Biochemist: The target is an LptE family protein from Prosthecochloris: MNRLAALPIMLCMLMLMQGCYSFHGGSVPAHITTVAVPLFEDRTGAGVSQLTVDFTEQLIRHIEARSRLQVGPNRDRTDAVVEAEMTSFTDESSQLSSETERALTNRITIVVHARFLDNTTRKPLFPRTSFTGFADYASGDFPGQQKAIDAAVDQITEDLFNRMISIW

The starting binder is a 67-residue minibinder: SDDDDDRKRRRTRRALEKRQSELSDAKSAEEVIEVVEKFKKDLEEVGDPKGEYYLRYFLFQAARKLQ

The predicted pose of the binder on its target:
């Protein structure tokens, strides 16, 4: 008799235990529902200004696909603004320890500095912070170079997005 | 010169902010297209060497507005 009644009680207790486990991976403050993402600035001096569009578009796509934030075009009408600039772009030999002395790989490294501002309180959600992405490619492999650039951009936009939603 | 480019960049940003406000207020595809054409003219007048990247960005925003 009590074995049949114990099953639904045990199942209910398991569901309560699941409900008590709180996932806390960070979130944007509740009063922020809209964000502006101005075009990233290029301050590298490396002739890679086209990447500013790639960064901006990818960050916007992350925000809209993976959060409740809506990206607005007008920074004067949004609850928050993320301001970013690309400060370094390098493509250098990635010297692996090798007795051949031949560089077989190059490394793309990109550095972005960004800050996240709350327009409603006029305080930073996070201050100017650096985000670095890098990837290796085979020396002389131009399609591989582009893939390495794309990977570095993806790393930075992922990290920046995660920082925006992890304001603690 | 770097000073000339900086002045052009500031003019580009001001134009962008103005047209982004108009884009936000646009109510039809025709109005969106009109704002895009205005911004193209703004960029032509300013002559910012990086103006093409601002235009690509604005077109991206305009396309999302039309969705």
């Amino acid at each position: 008799m009590n074995r049949l009644a114990a099953l639904p009680i045990m199942l209910c207790m398991l569901m309560l235990m699941q409900g008590c486990y709180s996932f806390h991976g960070g979130s944007v403050p509740a009063h922020i529902t809209t964000v502006a993402v101005p075009l990233f600035e290029d301050r590298t001096g490396a002739g890679v200004s086209q990447l500013t569009v790639d960064f901006t578009e990818q960050l916007i796509r992350h925000i809209e696909a993976r959060s409740r934030l809506q990206v607005g075009p007008n920074r004067d009408r949004t609850d928050a603004v993320v301001e970013a600039e690309m400060t370094s772009f390098t493509d250098e030999s990635s010297q692996l320890s090798s007795e051949t002395e031949r560089a077989l790989t190059n490394r793309i490294t990109i550095v972005v500095h960004a800050r996240f501002l709350d327009n409603t309180t006029r305080k930073p959600l996070f201050p100017r912070t650096s985000f670095t992405g890098f990837a290796d490619y085979a020396s002389g492999d131009f399609p591989g170079q582009q893939k390495a650039i794309d990977a570095a951009v993806d790393q930075i936009t992922e990290d920046l997005f995660n920082r925006m939603i992890s304001i603690w | 010169s770097d000073d000339d480019d900086d002045r052009k960049r500031r003019r580009t940003r001001r134009a962008l902010e103005k047209r982004q406000s108009e884009l936000s207020d646009a109510k039809s595809a025709e109005e969106v297209i009109e704002v895009v054409e205005k911004f193209k003219k703004d960029l032509e007048e300013v002559g910012d060497p990086k103006g093409e990247y601002y235009l690509r960005y604005f077109l991206f925003q305009a396309a999302r507005k039309l969705q």

Where do they meet?

Structural biologist: Binder helix 3 lies across target Leu39, Val53 and Ile60, with acidic Asp54, Glu57 and Glu64 nearby. Helix 1 reaches target Pro73 and Arg77. Every structure and outcome here is computed, not measured. Swaps are always in the binder, and each design is compared with the reference, the best so far.

Biochemist: What about glutamate in place of Arg56 and arginine in place of Tyr57? Arg56 touches target Val53 and pairs with Asp54; Tyr57 hydrogen-bonds to the target's Val37 backbone and rests on Pro38, Leu39 and Thr56.

Structural biologist: Predicted affinity is far lower, and no reliable complex emerges. Glutamate may repel target Asp54, while arginine brings charge to a largely nonpolar patch.

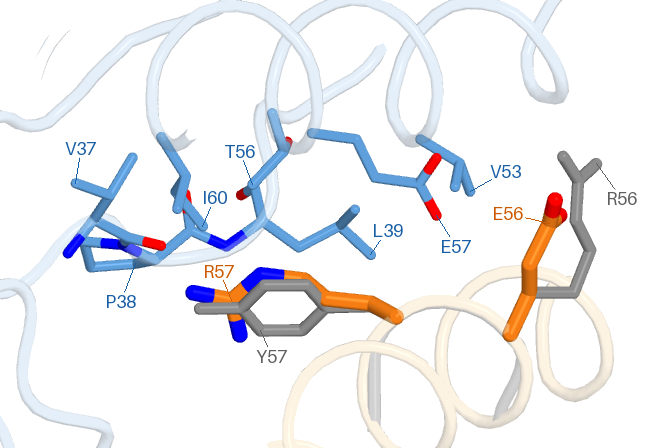
Glutamate at 56 and arginine at 57, overlaid on the reference pose near target Leu39 and Val53 (old side chains gray, new orange, target blue). Only one of the repeated predictions is pictured each time, with dashes for its possible hydrogen bonds; the text follows the consensus of the predictions, so the two can differ.

Biochemist: And alanine in place of Lys41, which has no lasting contact, with leucine in place of Gln61, which touches target Pro73?

Structural biologist: The calculation favors this, making it the reference. Ala41 stays clear, Leu61 keeps the proline contact, and binder Arg64 now also leans on target Glu64. Leucine plausibly suits proline's nonpolar ring, though neither swap is isolated.

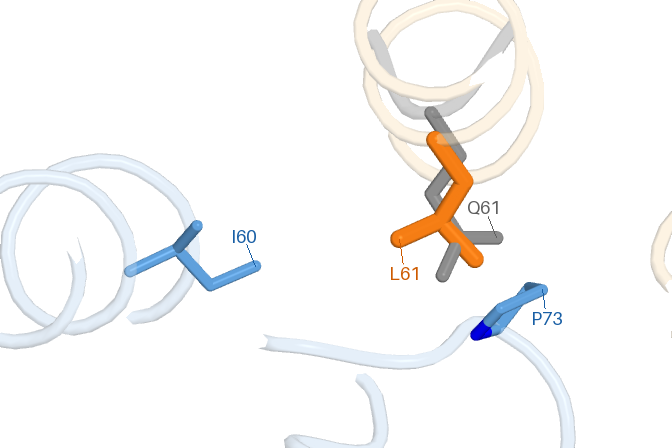
Leucine at 61, with target Ile60 and Pro73.

Biochemist: Take methionine in place of Gln20, phenylalanine in place of Tyr54 and asparagine in place of Phe60. On the target, Gln20 touches Pro73 and hydrogen-bonds to its backbone, Tyr54 meets Leu39, and Phe60 covers Glu57, Ile60 and Arg61.

Structural biologist: It is strongly disfavored by the calculation. Met20 loses the hydrogen bond, Phe54 keeps its contact, and Asn60 only grazes target Glu57 and Ile60. Losing the ring's broad cover probably hurts.

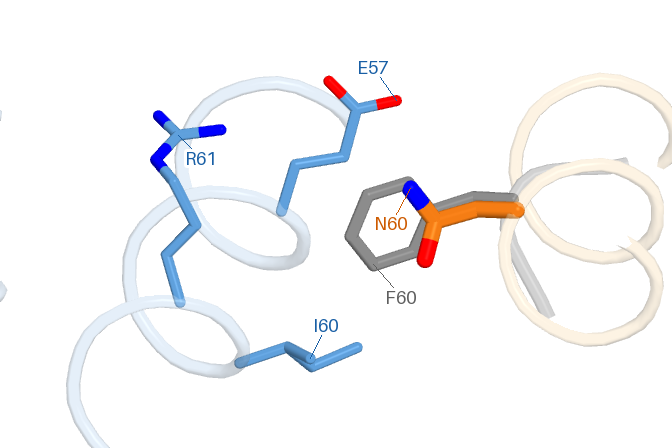
Asparagine at 60, with target Glu57, Ile60 and Arg61.

Biochemist: What of asparagine in place of Gln20 and tryptophan in place of Tyr57, both hydrogen-bonded to target backbone?

Structural biologist: Predicted affinity is much lower. Both bonds vanish, Trp57 shifts toward target Glu57 and Ile60, and binder Ser21, Tyr53 and Leu61 each lose a contact. The larger ring may unseat the helix.

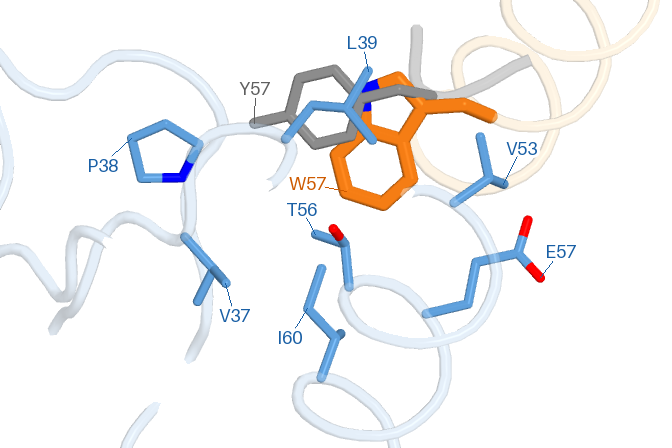
Tryptophan at 57, with target Leu39, Thr56 and Ile60.

Biochemist: Consider alanine in place of Ser24, which touches target Arg77, and leucine in place of both Tyr57 and Phe60, the rings on target Leu39 and Ile60.

Structural biologist: The calculation heavily disfavors it and leaves the placement uncertain. Nonpolar character alone seems insufficient, since leucine lacks the rings' breadth and tyrosine's hydroxyl.

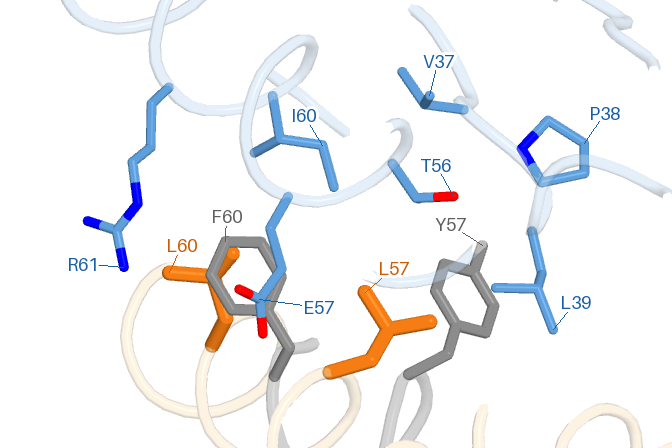
Leucines at 57 and 60, with target Leu39 and Ile60.

Biochemist: How about glutamate in place of Gln20, leucine in place of Asp25 and glutamate in place of Arg64? Those contact target Pro73, Arg77 and Glu64 respectively, the latter two through salt bridges.

Structural biologist: Far lower predicted affinity. Glu20 only brushes the target, Leu25 touches Arg77 without pairing, and the new Glu64 faces the target's own Glu64. Lost salt bridges and repulsion likely contribute.

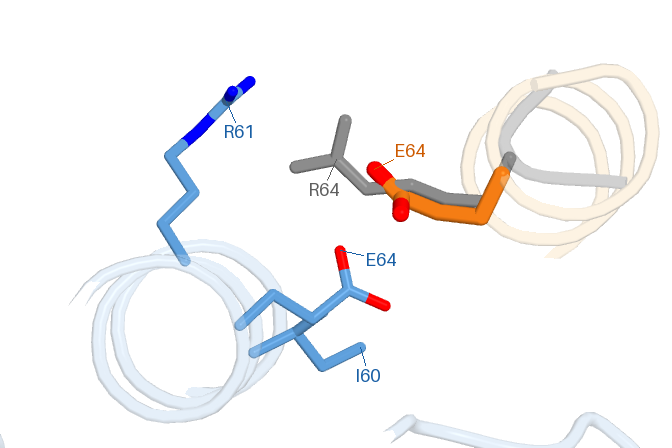
Glutamate at 64, with target Ile60, Arg61 and Glu64.

Biochemist: Suppose glycine in place of Tyr53, tryptophan in place of Tyr57 and arginine in place of Leu61. Tyr53 lies on target Ser49, Gln50 and Val53, the others on target Leu39 and Pro73.

Structural biologist: That is strongly disfavored, with no dependable model of the complex. Glycine may loosen the helix, and tryptophan may again fit poorly.

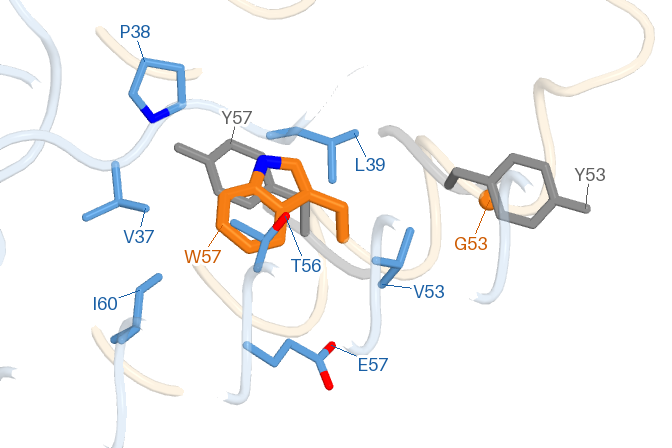
Glycine at 53 and tryptophan at 57, with target Leu39 and Val53.

Biochemist: And valine in place of Lys50, now just skimming target Asp42 and Ser49, with phenylalanine in place of Arg56, the partner of target Asp54?

Structural biologist: Predicted affinity is much lower. Val50 hardly reaches the target, and Phe56 retains target Val53 but cannot form the salt bridge, a likely cost. Binder Phe60 also leaves target Arg61.

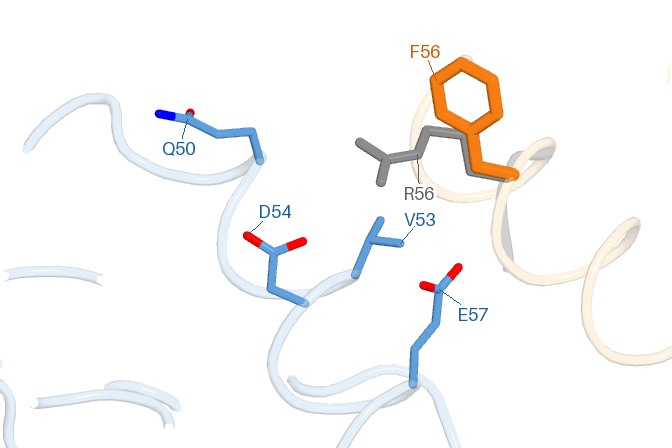
Phenylalanine at 56, with target Val53, Asp54 and Glu57.

Biochemist: What about methionine in place of Tyr54, on target Leu39, and arginine in place of Phe60, on target Ile60 and its neighbors?

Structural biologist: The calculation strongly disfavors the pair and cannot place the binder reliably. Arginine may be a poor cover for that isoleucine.

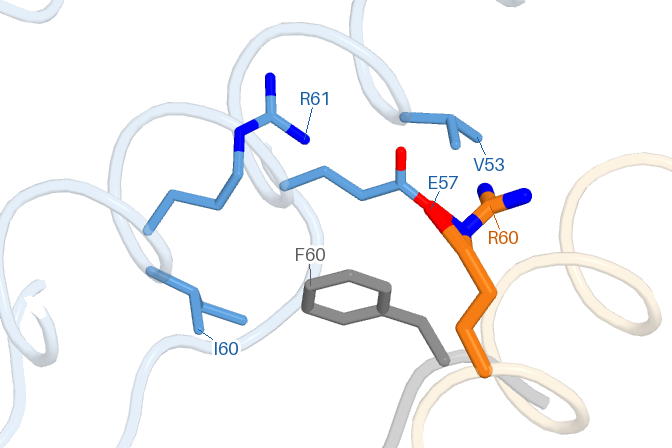
Arginine at 60, with target Glu57, Ile60 and Arg61.

Biochemist: Then tyrosine in place of Ser24, beside target Arg77, and aspartate in place of Phe60, over target Ile60?

Structural biologist: Predicted affinity is far lower, again without a trustworthy arrangement. Either charge at 60 may suit this spot badly, although Tyr24 could also crowd the interface.

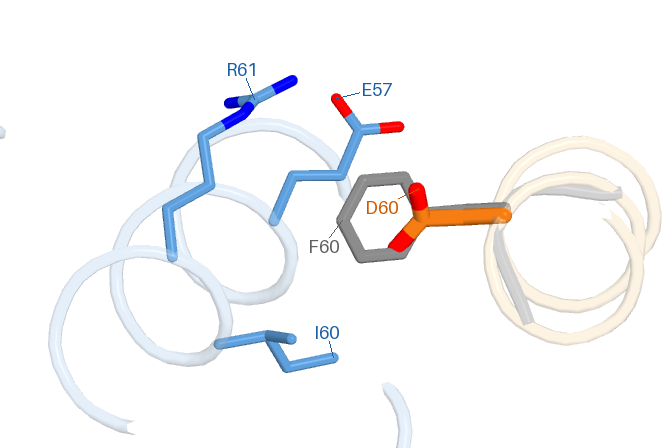
Aspartate at 60, overlaid on the reference pose near target Glu57, Ile60 and Arg61.

Biochemist: How do glutamine in place of Tyr53 and isoleucine in place of Tyr54 fare? Those rings touch target Val53 and Leu39.

Structural biologist: Predicted affinity is about unchanged, so the reference stays. Gln53 keeps only target Ser49, and Ile54 scarcely meets target Leu39. Binder Ser24 gains target Pro73, while binder Arg13 loses its salt bridge and Gln20 its hydrogen bond. These two rings appear dispensable.

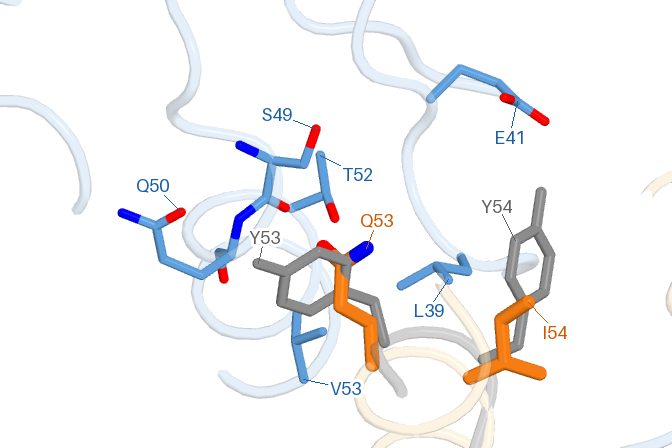
Glutamine at 53 and isoleucine at 54, with target Leu39, Ser49 and Val53.

Biochemist: Take tyrosine in place of Gln20, lysine in place of Ser21 and methionine in place of Arg56. They currently bond to target Pro73, Arg77 and Asp54.

Structural biologist: This is heavily disfavored by the calculation. Tyr20 finds the target's Gly72 backbone, but Lys21 loses the hydrogen bond and Met56 the salt bridge. As with phenylalanine, touching target Val53 seems inadequate without the charge.

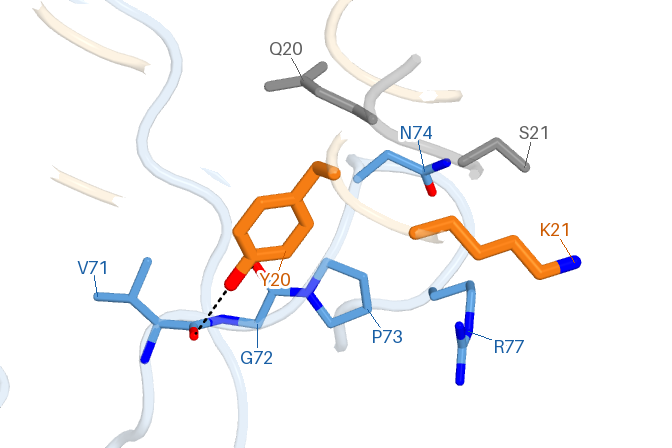
Tyrosine at 20 and lysine at 21, with target Gly72, Pro73 and Arg77.

Biochemist: What of leucine in place of Gln20, glutamate in place of Lys50 and aspartate in place of Tyr53? Gln20 bonds to target Pro73, and the others lie by target Ser49.

Structural biologist: Predicted affinity is higher, and this becomes the reference. Both acids hydrogen-bond to target Ser49, and Asp53 still touches target Val53. Leu20 rests on the proline without a hydrogen bond, and binder Ser21 loses its own. The serine bonds may outweigh those losses, but the three swaps share the credit.

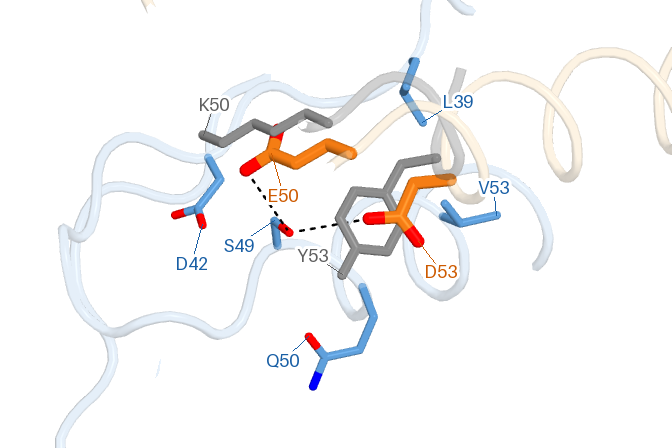
Glutamate at 50 and aspartate at 53, with target Ser49 and Val53.

Biochemist: And alanine in place of Ser24, now on target Pro73, with lysine in place of Ala63, which has no lasting contact?

Structural biologist: The calculation disfavors it. Ala24 keeps the proline and Lys63 engages nothing, so the contacts offer no explanation.

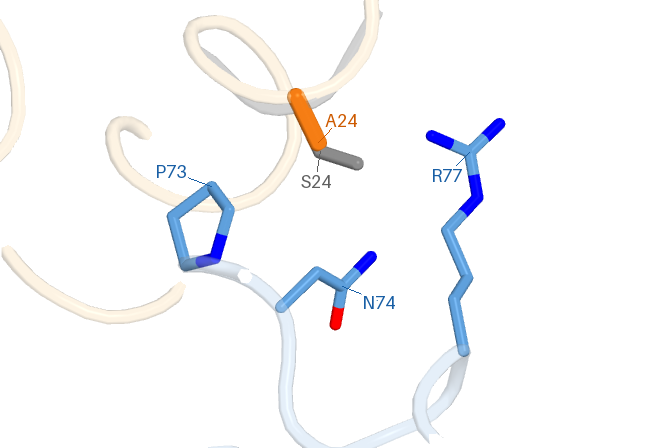
Alanine at 24, with target Pro73, Asn74 and Arg77.

Biochemist: What about alanine in place of Ser24, on that proline, with glutamate in place of Asp6, off the interface?

Structural biologist: Predicted affinity holds roughly level, as do both positions' contacts. The serine hydroxyl seems unnecessary, but the reference stands.

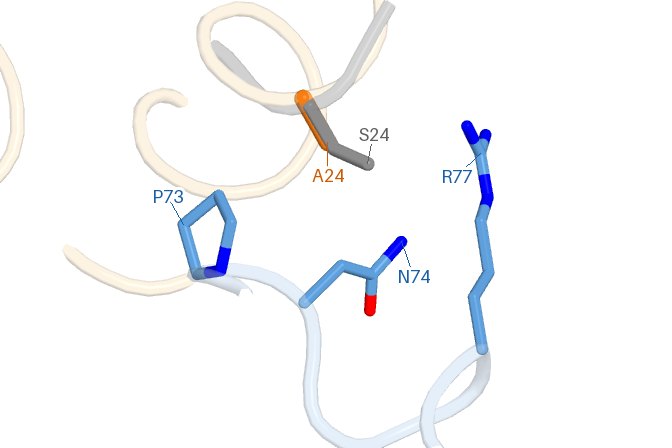
Alanine at 24, beside target Pro73 and Arg77.

Biochemist: And proline in place of Glu52 with lysine in place of Ala63, neither steadily touching the target?

Structural biologist: The calculation shows no real preference. Neither gains a contact, though binder Arg9 nears the like-charged target Arg43. Ala24 and Lys63 each appear tolerable in other company, leaving their joint result unexplained.

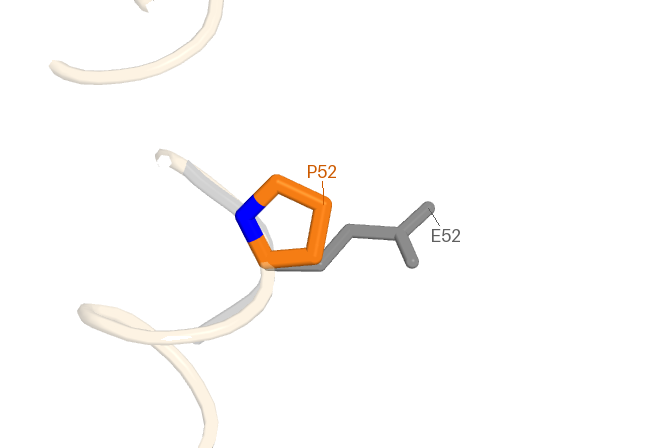
Proline at 52, with no target residue close enough to draw.

Biochemist: Which design is best overall?

Structural biologist: The one carrying Leu20, Ala41, Glu50, Asp53 and Leu61. Its modelled interface is confident, and its predicted affinity is far higher than the start's: SDDDDDRKRRRTRRALEKRLSELSDAKSAEEVIEVVEKFKADLEEVGDPEGEDYLRYFLFLAARKLQ

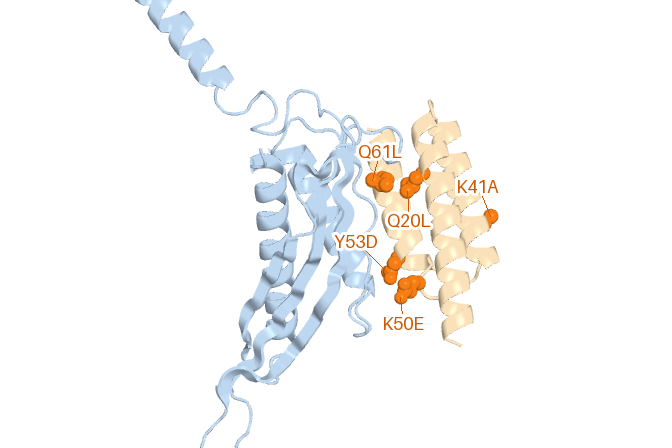
The final complex, target pale blue and binder pale orange, with side chains changed from the start as orange spheres.

Biochemist: So what does this target want?

Structural biologist: The predictions favor tyrosine at binder position 57, covering target Leu39 and bonding to the Val37 backbone, phenylalanine at 60 over target Ile60, and arginine at 56 paired with target Asp54 and Glu57. Every design replacing one was strongly disfavored, though always with other swaps present. Around that core they favor leucines at 20 and 61 on target Pro73, acids at 50 and 53 bonding to target Ser49, and keeping the salt bridges from binder Asp25 and Arg64. They argue against shrinking or charging the two core rings, enlarging Tyr57, removing the charge at 56, and setting acids opposite target Asp54 or Glu64.